Substitutions in a minibinder against Sm D2

The target was the eukaryotic small nuclear ribonucleoprotein Sm D2.

Target sequence: MSRPMEEEGSKNEEEEFNTGPLSVLMMSVKNNTQVLINCRNNKKLLGRVRAFDRHCNMVLENVREMWTEVPKTGKGKKKAMPVNKDRFISKMFLRGDSVIIVLRNPK

Starting minibinder, 75 residues: GPERIAELIRRAEEFVKKAPPEDREFLEAVAEALKEASPEEKVNYMRGLVESLKKVSPEKEELDRILQAFEAEFQ

The two are predicted to dock like this:
Amino acid sequence: MSRPMEEEGSKNEEEEFNTGPLSVLMMSVKNNTQVLINCRNNKKLLGRVRAFDRHCNMVLENVREMWTEVPKTGKGKKKAMPVNKDRFISKMFLRGDSVIIVLRNPK
Amino acid sequence: GPERIAELIRRAEEFVKKAPPEDREFLEAVAEALKEASPEEKVNYMRGLVESLKKVSPEKEELDRILQAFEAEFQ
């Protein structure tokens, strides 16, 4: 009589899991693809996720860390201009609480 | 030195083995990456590992001592 509707529930959970931030991380691990991560310290990271946990703590590989700096002193006739900076990090640990958003590689 | 660094990593790995099953796979990956990391990056990896372990282990003071000793090897 009470035939369960488990398939609909499982389908909804599977869709949420497949569209949530953990699904983006999982696809990076499974497909060895890059993600773009916006961090609270005003840095962006482009890299591959080797491992992650449910708190979005991550081990990242082949990371390009990117940020912008404004030099403290502009003397003379010129104002200080923002400078784009980057560095390459072969492997890094990223705390999940530093993550604002995780995006699939746009292309 | 190198022997002390390896010992401290092994002590941290003992905590990984005691971690809840759902956290263990990730913590093992962090410890593995730590062993492969360059000297300049090892401290950041150990710090991350210890902080993650402290979220699931009651032995927070021992974990802090491991981290402090590890950081001292790189001063």

All structures and binding effects described here were predicted by computation, and none was measured.

The first mutant carried K55->R in the binder's third helix, where the lysine had sat close to another positive charge, the target's R95. It ranked better than the starting design and became the running best. The arginine rested against target H55, and the close approach to R95 was no longer seen. Since both side chains are positive, the gain probably came from shape and placement, with the flat guanidinium group offering a better surface to the histidine ring.

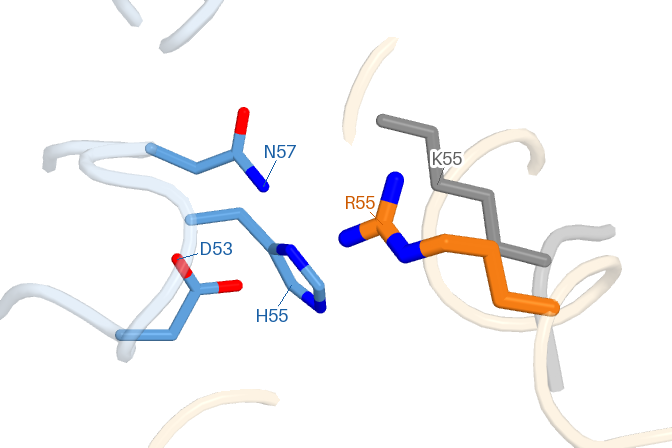
Binder substitution K55->R, with the old side chain in gray, the new one in orange, and target D53, H55 and N57 in blue. These views use one predicted model apiece and draw its polar contacts as dashes; the discussion ignores those that don't recur across predictions.

N44->S shortened a third-helix residue of the binder that had only grazed target F93. This mutant came out far behind in the prediction and was set aside. It could not be placed on the target with confidence, so there were no new contacts to interpret. The asparagine may have supplied reach or hydrogen-bonding geometry that serine could not, although its light contact gave little warning of so large an effect.

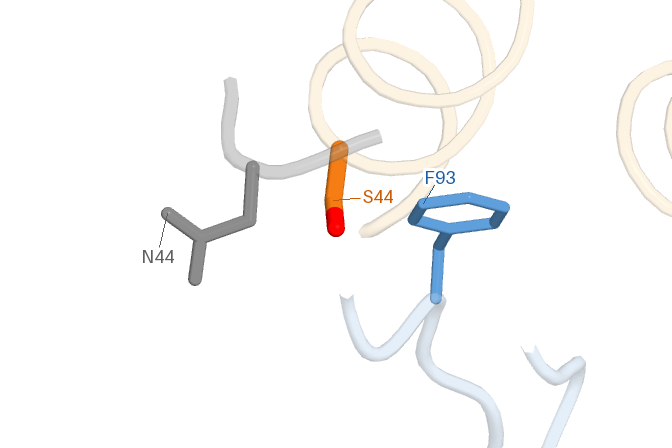
The binder's N44->S substitution beside target F93.

One helical turn along, G48->L put a bulky side chain where the binder's glycine had lain just within reach of target F93. The mutant ranked far worse than the running best, and no reliable binding arrangement emerged. Leucine generally suits both helices and aromatic neighbors, so the likely problem was space. Having no side chain here may have let the helix approach the target closely.

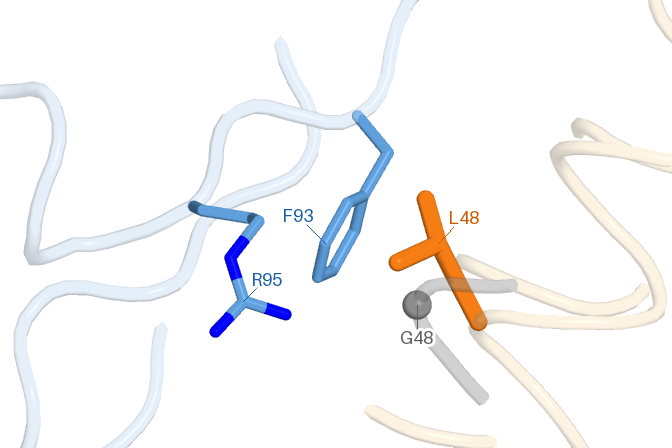
Binder position 48 in the G48->L mutant, with target F93 and R95.

R55->Q exchanged the binder arginine that lay against target H55 for a neutral amide. The prediction put this mutant behind, and R55 stayed. Glutamine formed a hydrogen bond to target N57 but gave up the packing on H55. Taken with the lysine result, this suggested that contact with the histidine was the useful feature at this position, and that neither removing the positive charge nor adding a hydrogen bond made up for it.

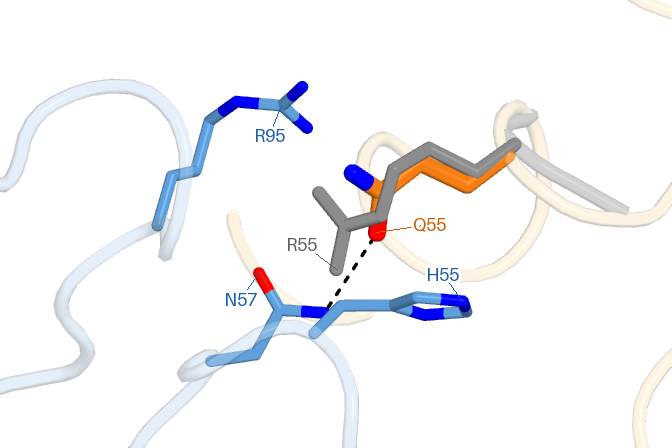
R55->Q near target H55, N57 and R95, with the earlier binder superimposed on the mutant's pose.

The binder's E51, also in the third helix, formed a salt bridge with target R95, and E51->D shortened it by one methylene group while keeping the charge. The mutant came out ahead in the prediction, so D51 joined R55 in the running best. Aspartate made the same salt bridge, and the contacts alone did not explain the gain. One possibility is that the shorter, less flexible side chain lost less freedom on pairing with the arginine.

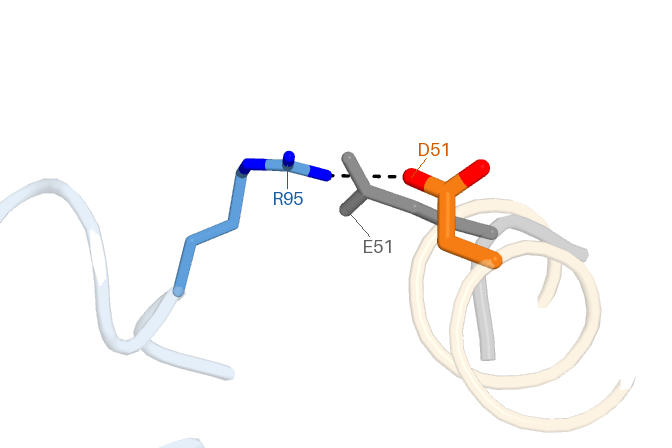
Binder substitution E51->D and the target's R95.

In the binder's second helix, F26->N replaced a ring that nestled against target A51, F52, D53 and N57 with a small polar side chain. The result ranked far worse and was not kept. No dependable complex was predicted. The broad face of phenylalanine had covered a stretch of the target's strands, and asparagine probably had too little nonpolar surface to do the same.

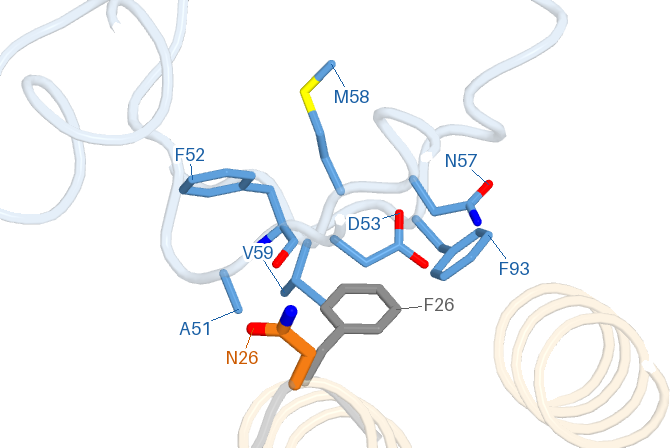
The F26->N mutant overlaid on the earlier design's pose, among target residues including A51, F52, D53 and N57.

A29->E introduced an acid into the second helix, at a binder alanine that had made only slight contact with target A51. The mutant finished about level with the running best, which kept its alanine. The glutamate formed a salt bridge with target R50 and packed against A51. These added contacts brought no clear predicted benefit, perhaps because the cost of ordering a flexible, charged side chain and partly removing it from water offset the attraction.

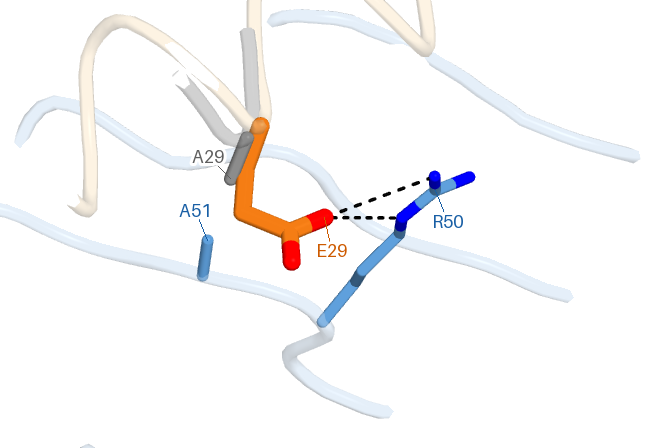
A29->E on the binder, shown with target R50 and A51.

F15->Y added a hydroxyl to a ring in the binder's first helix that had no consistent contact with the target. The ranking was essentially unchanged, and F15 was retained. Tyrosine found no lasting partner on the target either, as would be expected for a conservative substitution away from the interface.

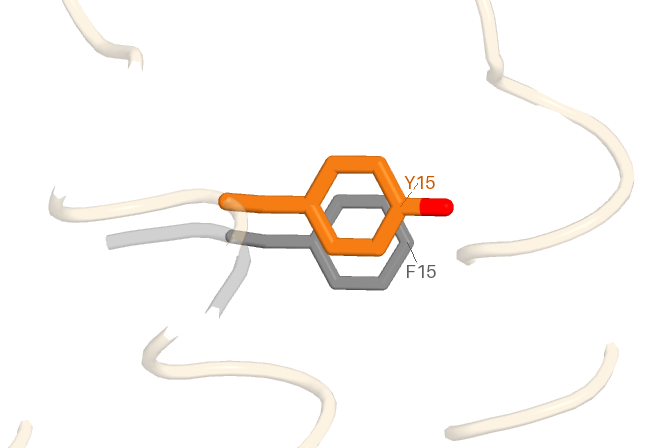
The binder's F15->Y substitution, with no target residue near enough to be drawn.

The next mutant, D23->Y, placed an aromatic ring where the binder's second helix had formed a salt bridge with target R54. It ranked worse, leaving the running best as it was. Tyrosine lay against R54 but could not pair with its charge, and elsewhere the binder's Y45 lost its packing against target V59. The ring was apparently a poorer partner for this arginine than the carboxylate, and the distant loss hinted at a small shift in how the binder sat.

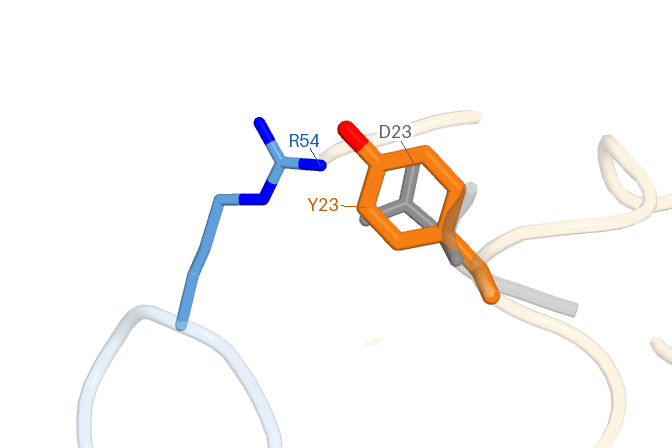
Binder substitution D23->Y next to target R54.

Y45->R altered a third-helix residue of the binder that packed against target V59, M92 and F93 and made a hydrogen bond to the backbone of M92. In the prediction this mutant fell far behind, and it was dropped. Its position on the target was left uncertain. A plausible reason was that arginine brought a positive charge into a largely nonpolar patch, with the target's own K91 nearby.

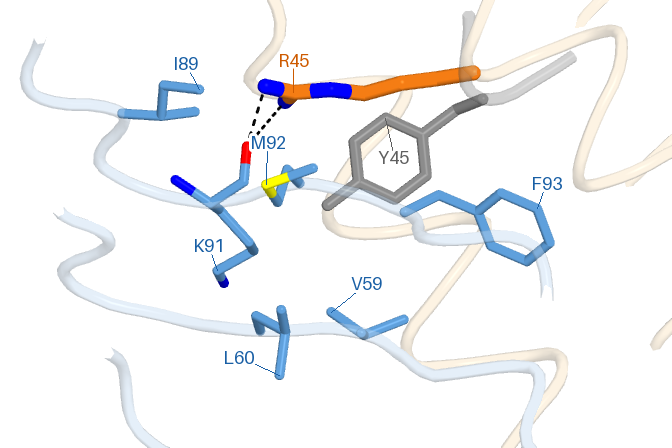
Y45->R on the binder, with target V59, L60, I89, K91, M92 and F93.

F26->V kept binder position 26 hydrophobic while removing the ring that had covered target A51, F52, D53 and N57. It ranked far worse than the running best, and the prediction yielded no trustworthy complex. Nonpolar character alone therefore seemed insufficient. Valine has much less reach than phenylalanine, and its branching close to the backbone also makes it less comfortable in a helix.

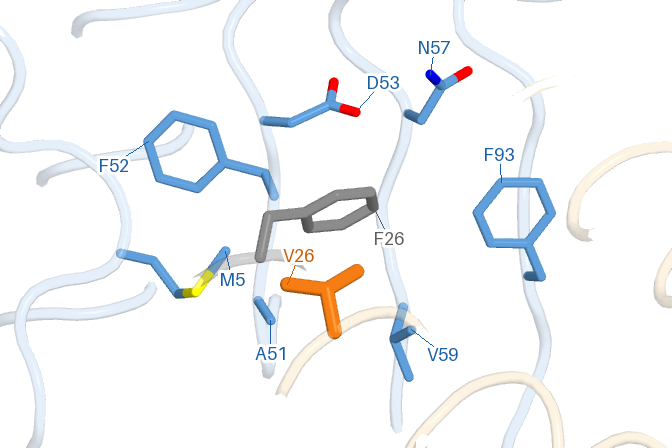
The binder's F26->V substitution amid target residues including A51, F52, D53, N57, V59 and F93.

With E22->Y, a second-helix glutamate of the binder that had merely brushed target R54 became a neutral aromatic residue. This mutant came out far behind, so E22 remained. No convincing placement was found, and the faint original contact did not account for the size of the drop. The glutamate may have contributed longer-range attraction to R54, or the ring may have been hard to accommodate.

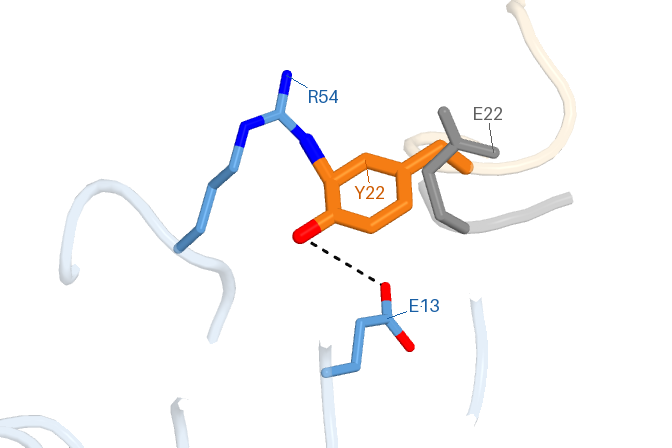
Binder substitution E22->Y, drawn with target E13 and R54.

F26->T put a small, branched side chain bearing a hydroxyl in place of the binder's ring against target A51, F52, D53 and N57. The ranking was far worse, and phenylalanine was kept. The mutant had no well-defined position on the target. Threonine resembles valine in shape and is more polar, so it probably left the same surface uncovered.

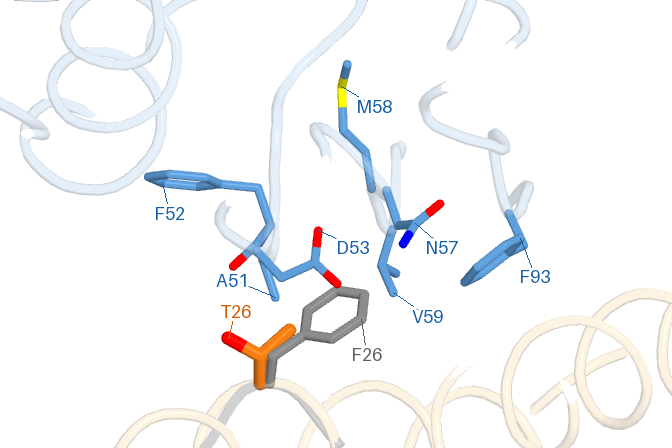
The F26->T mutant superimposed on the earlier design's pose, with target residues including A51, F52, D53 and N57.

E41->D trimmed a methylene group from a third-helix glutamate of the binder that lightly touched target K91, M92 and F93. The prediction placed it far behind the running best, and the substitution was discarded. With no reliable model of the complex, the cause stayed unclear, although the longer side chain may have been needed to reach the target strand. The same exchange had helped at binder position 51, which showed how much a conservative substitution can depend on its surroundings.

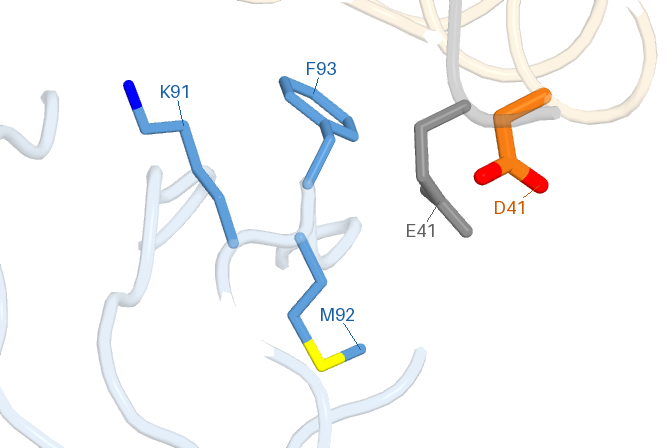
E41->D on the binder, alongside target K91, M92 and F93.

F26->R offered a long, positively charged side chain to the surface that the binder's phenylalanine had occupied, formed by target A51, F52, D53 and N57. This mutant ranked far worse and could not be confidently positioned. Arginine had length, a flat end and a possible partner in target D53, yet these were evidently not enough. Together with asparagine, valine and threonine, it pointed to a site that favored a side chain both large and nonpolar.

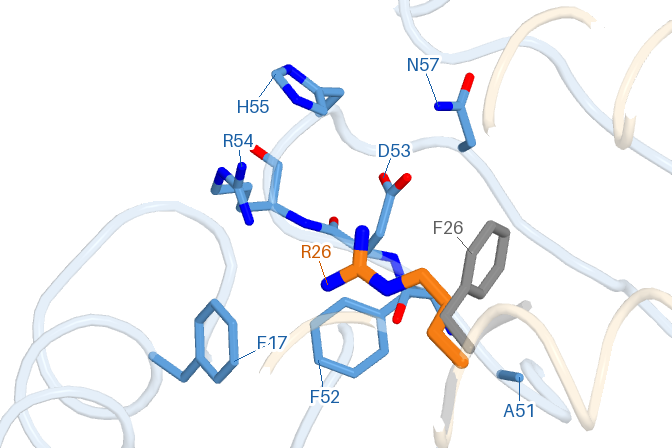
The F26->R mutant laid over the earlier design's pose, with target F17, A51, F52, D53, R54, H55 and N57.

D51->L swapped the binder aspartate that paired with target R95 for a nonpolar side chain of similar branched shape. It came out far behind in the prediction, and D51 stayed in the running best. Leucine still packed against R95, but the salt bridge was gone, as was another between binder E36 and target R50. Both acids tried at position 51 had paired with R95, so the negative charge was probably what leucine could not replace.

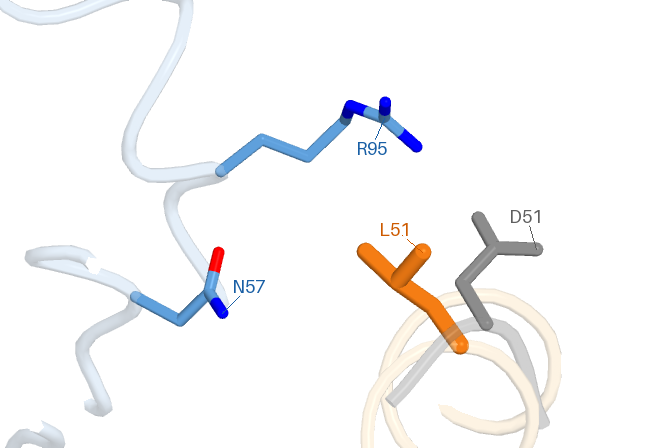
Binder substitution D51->L near target N57 and R95.

Y45->L put a smaller, aliphatic side chain in place of the binder tyrosine that lay against target V59, M92 and F93 and hydrogen-bonded to the M92 backbone. The mutant ranked far better and became the running best. Leucine gave up that hydrogen bond and packed against target K91, M92 and F93. Elsewhere, binder V30 gained contact with target V59, and binder E41 formed a hydrogen bond to the backbone of target S90, although binder E36 came close to the like charge of target E61. The compact side chain may have let both helices settle more snugly on the strands while preserving the nonpolar character that arginine had lacked.

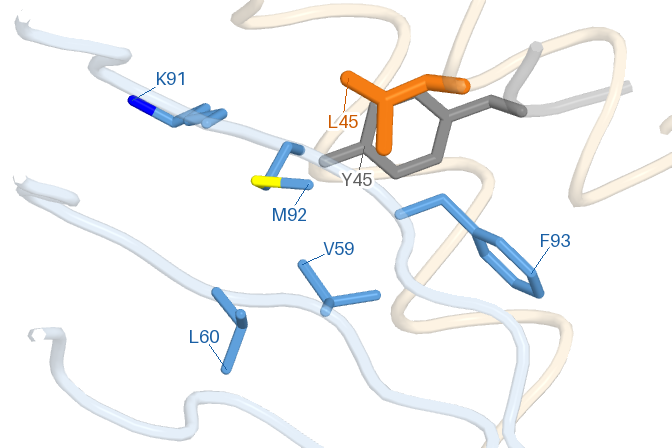
Y45->L on the binder, surrounded by target V59, L60, K91, M92 and F93.

The best design overall combined K55->R, E51->D and Y45->L. It ranked far better than the starting design, and its interface was predicted with confidence.

Final sequence: GPERIAELIRRAEEFVKKAPPEDREFLEAVAEALKEASPEEKVNLMRGLVDSLKRVSPEKEELDRILQAFEAEFQ

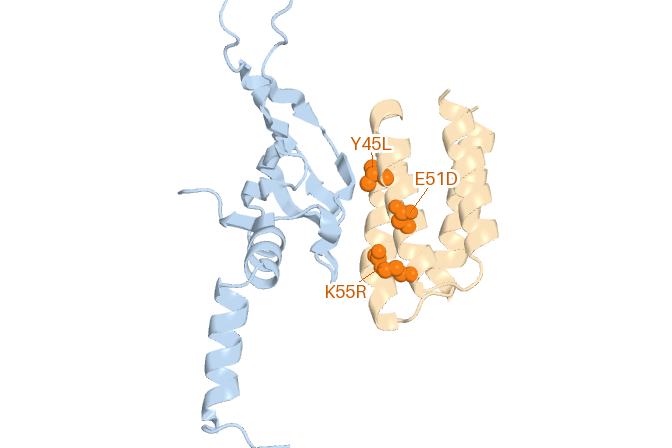
The whole final complex, with the target in pale blue, the binder in pale orange, and the side chains that differ from the start as orange spheres.

The predictions favored a binder that laid a nonpolar core across the strands of Sm D2, with target F93 contacted from both the second and third helices. In the final model, binder F26 covered target A51, F52, D53, N57, M58 and F93, and every smaller or charged replacement tried there ranked far worse. Binder V30 met target V59 and F93, though it was never varied. At binder position 45, against target K91, M92 and F93, a compact hydrophobic leucine was strongly preferred to tyrosine or arginine.

Around that core, the predictions favored acids facing the target's basic residues: binder D23 opposite target R54, and binder D51 opposite target R95, where aspartate outranked glutamate. Binder E36 paired with target R50 and K91 but was not itself tested. Arginine was the best residue tried at binder position 55, although its contact with target H55 was not evident in the final model. Binder E41 and N44 ended up hydrogen-bonded to the backbone of target S90 and F93, respectively, which may explain why neither tolerated shortening.

The changes to avoid, by these predictions, were shrinking the binder's ring at position 26, putting positive charge at 26 or 45, replacing the acids at 22, 23 or 51 with bulky neutral residues, and crowding position 48. Light contact did not mean that a position was free to change, since substitutions at binder E22, E41, N44 and G48 all came out far behind. An extra salt bridge or hydrogen bond did not guarantee a better ranking either, and predicted binding appeared to depend more on a well-fitted nonpolar core with the existing charge pairs kept intact.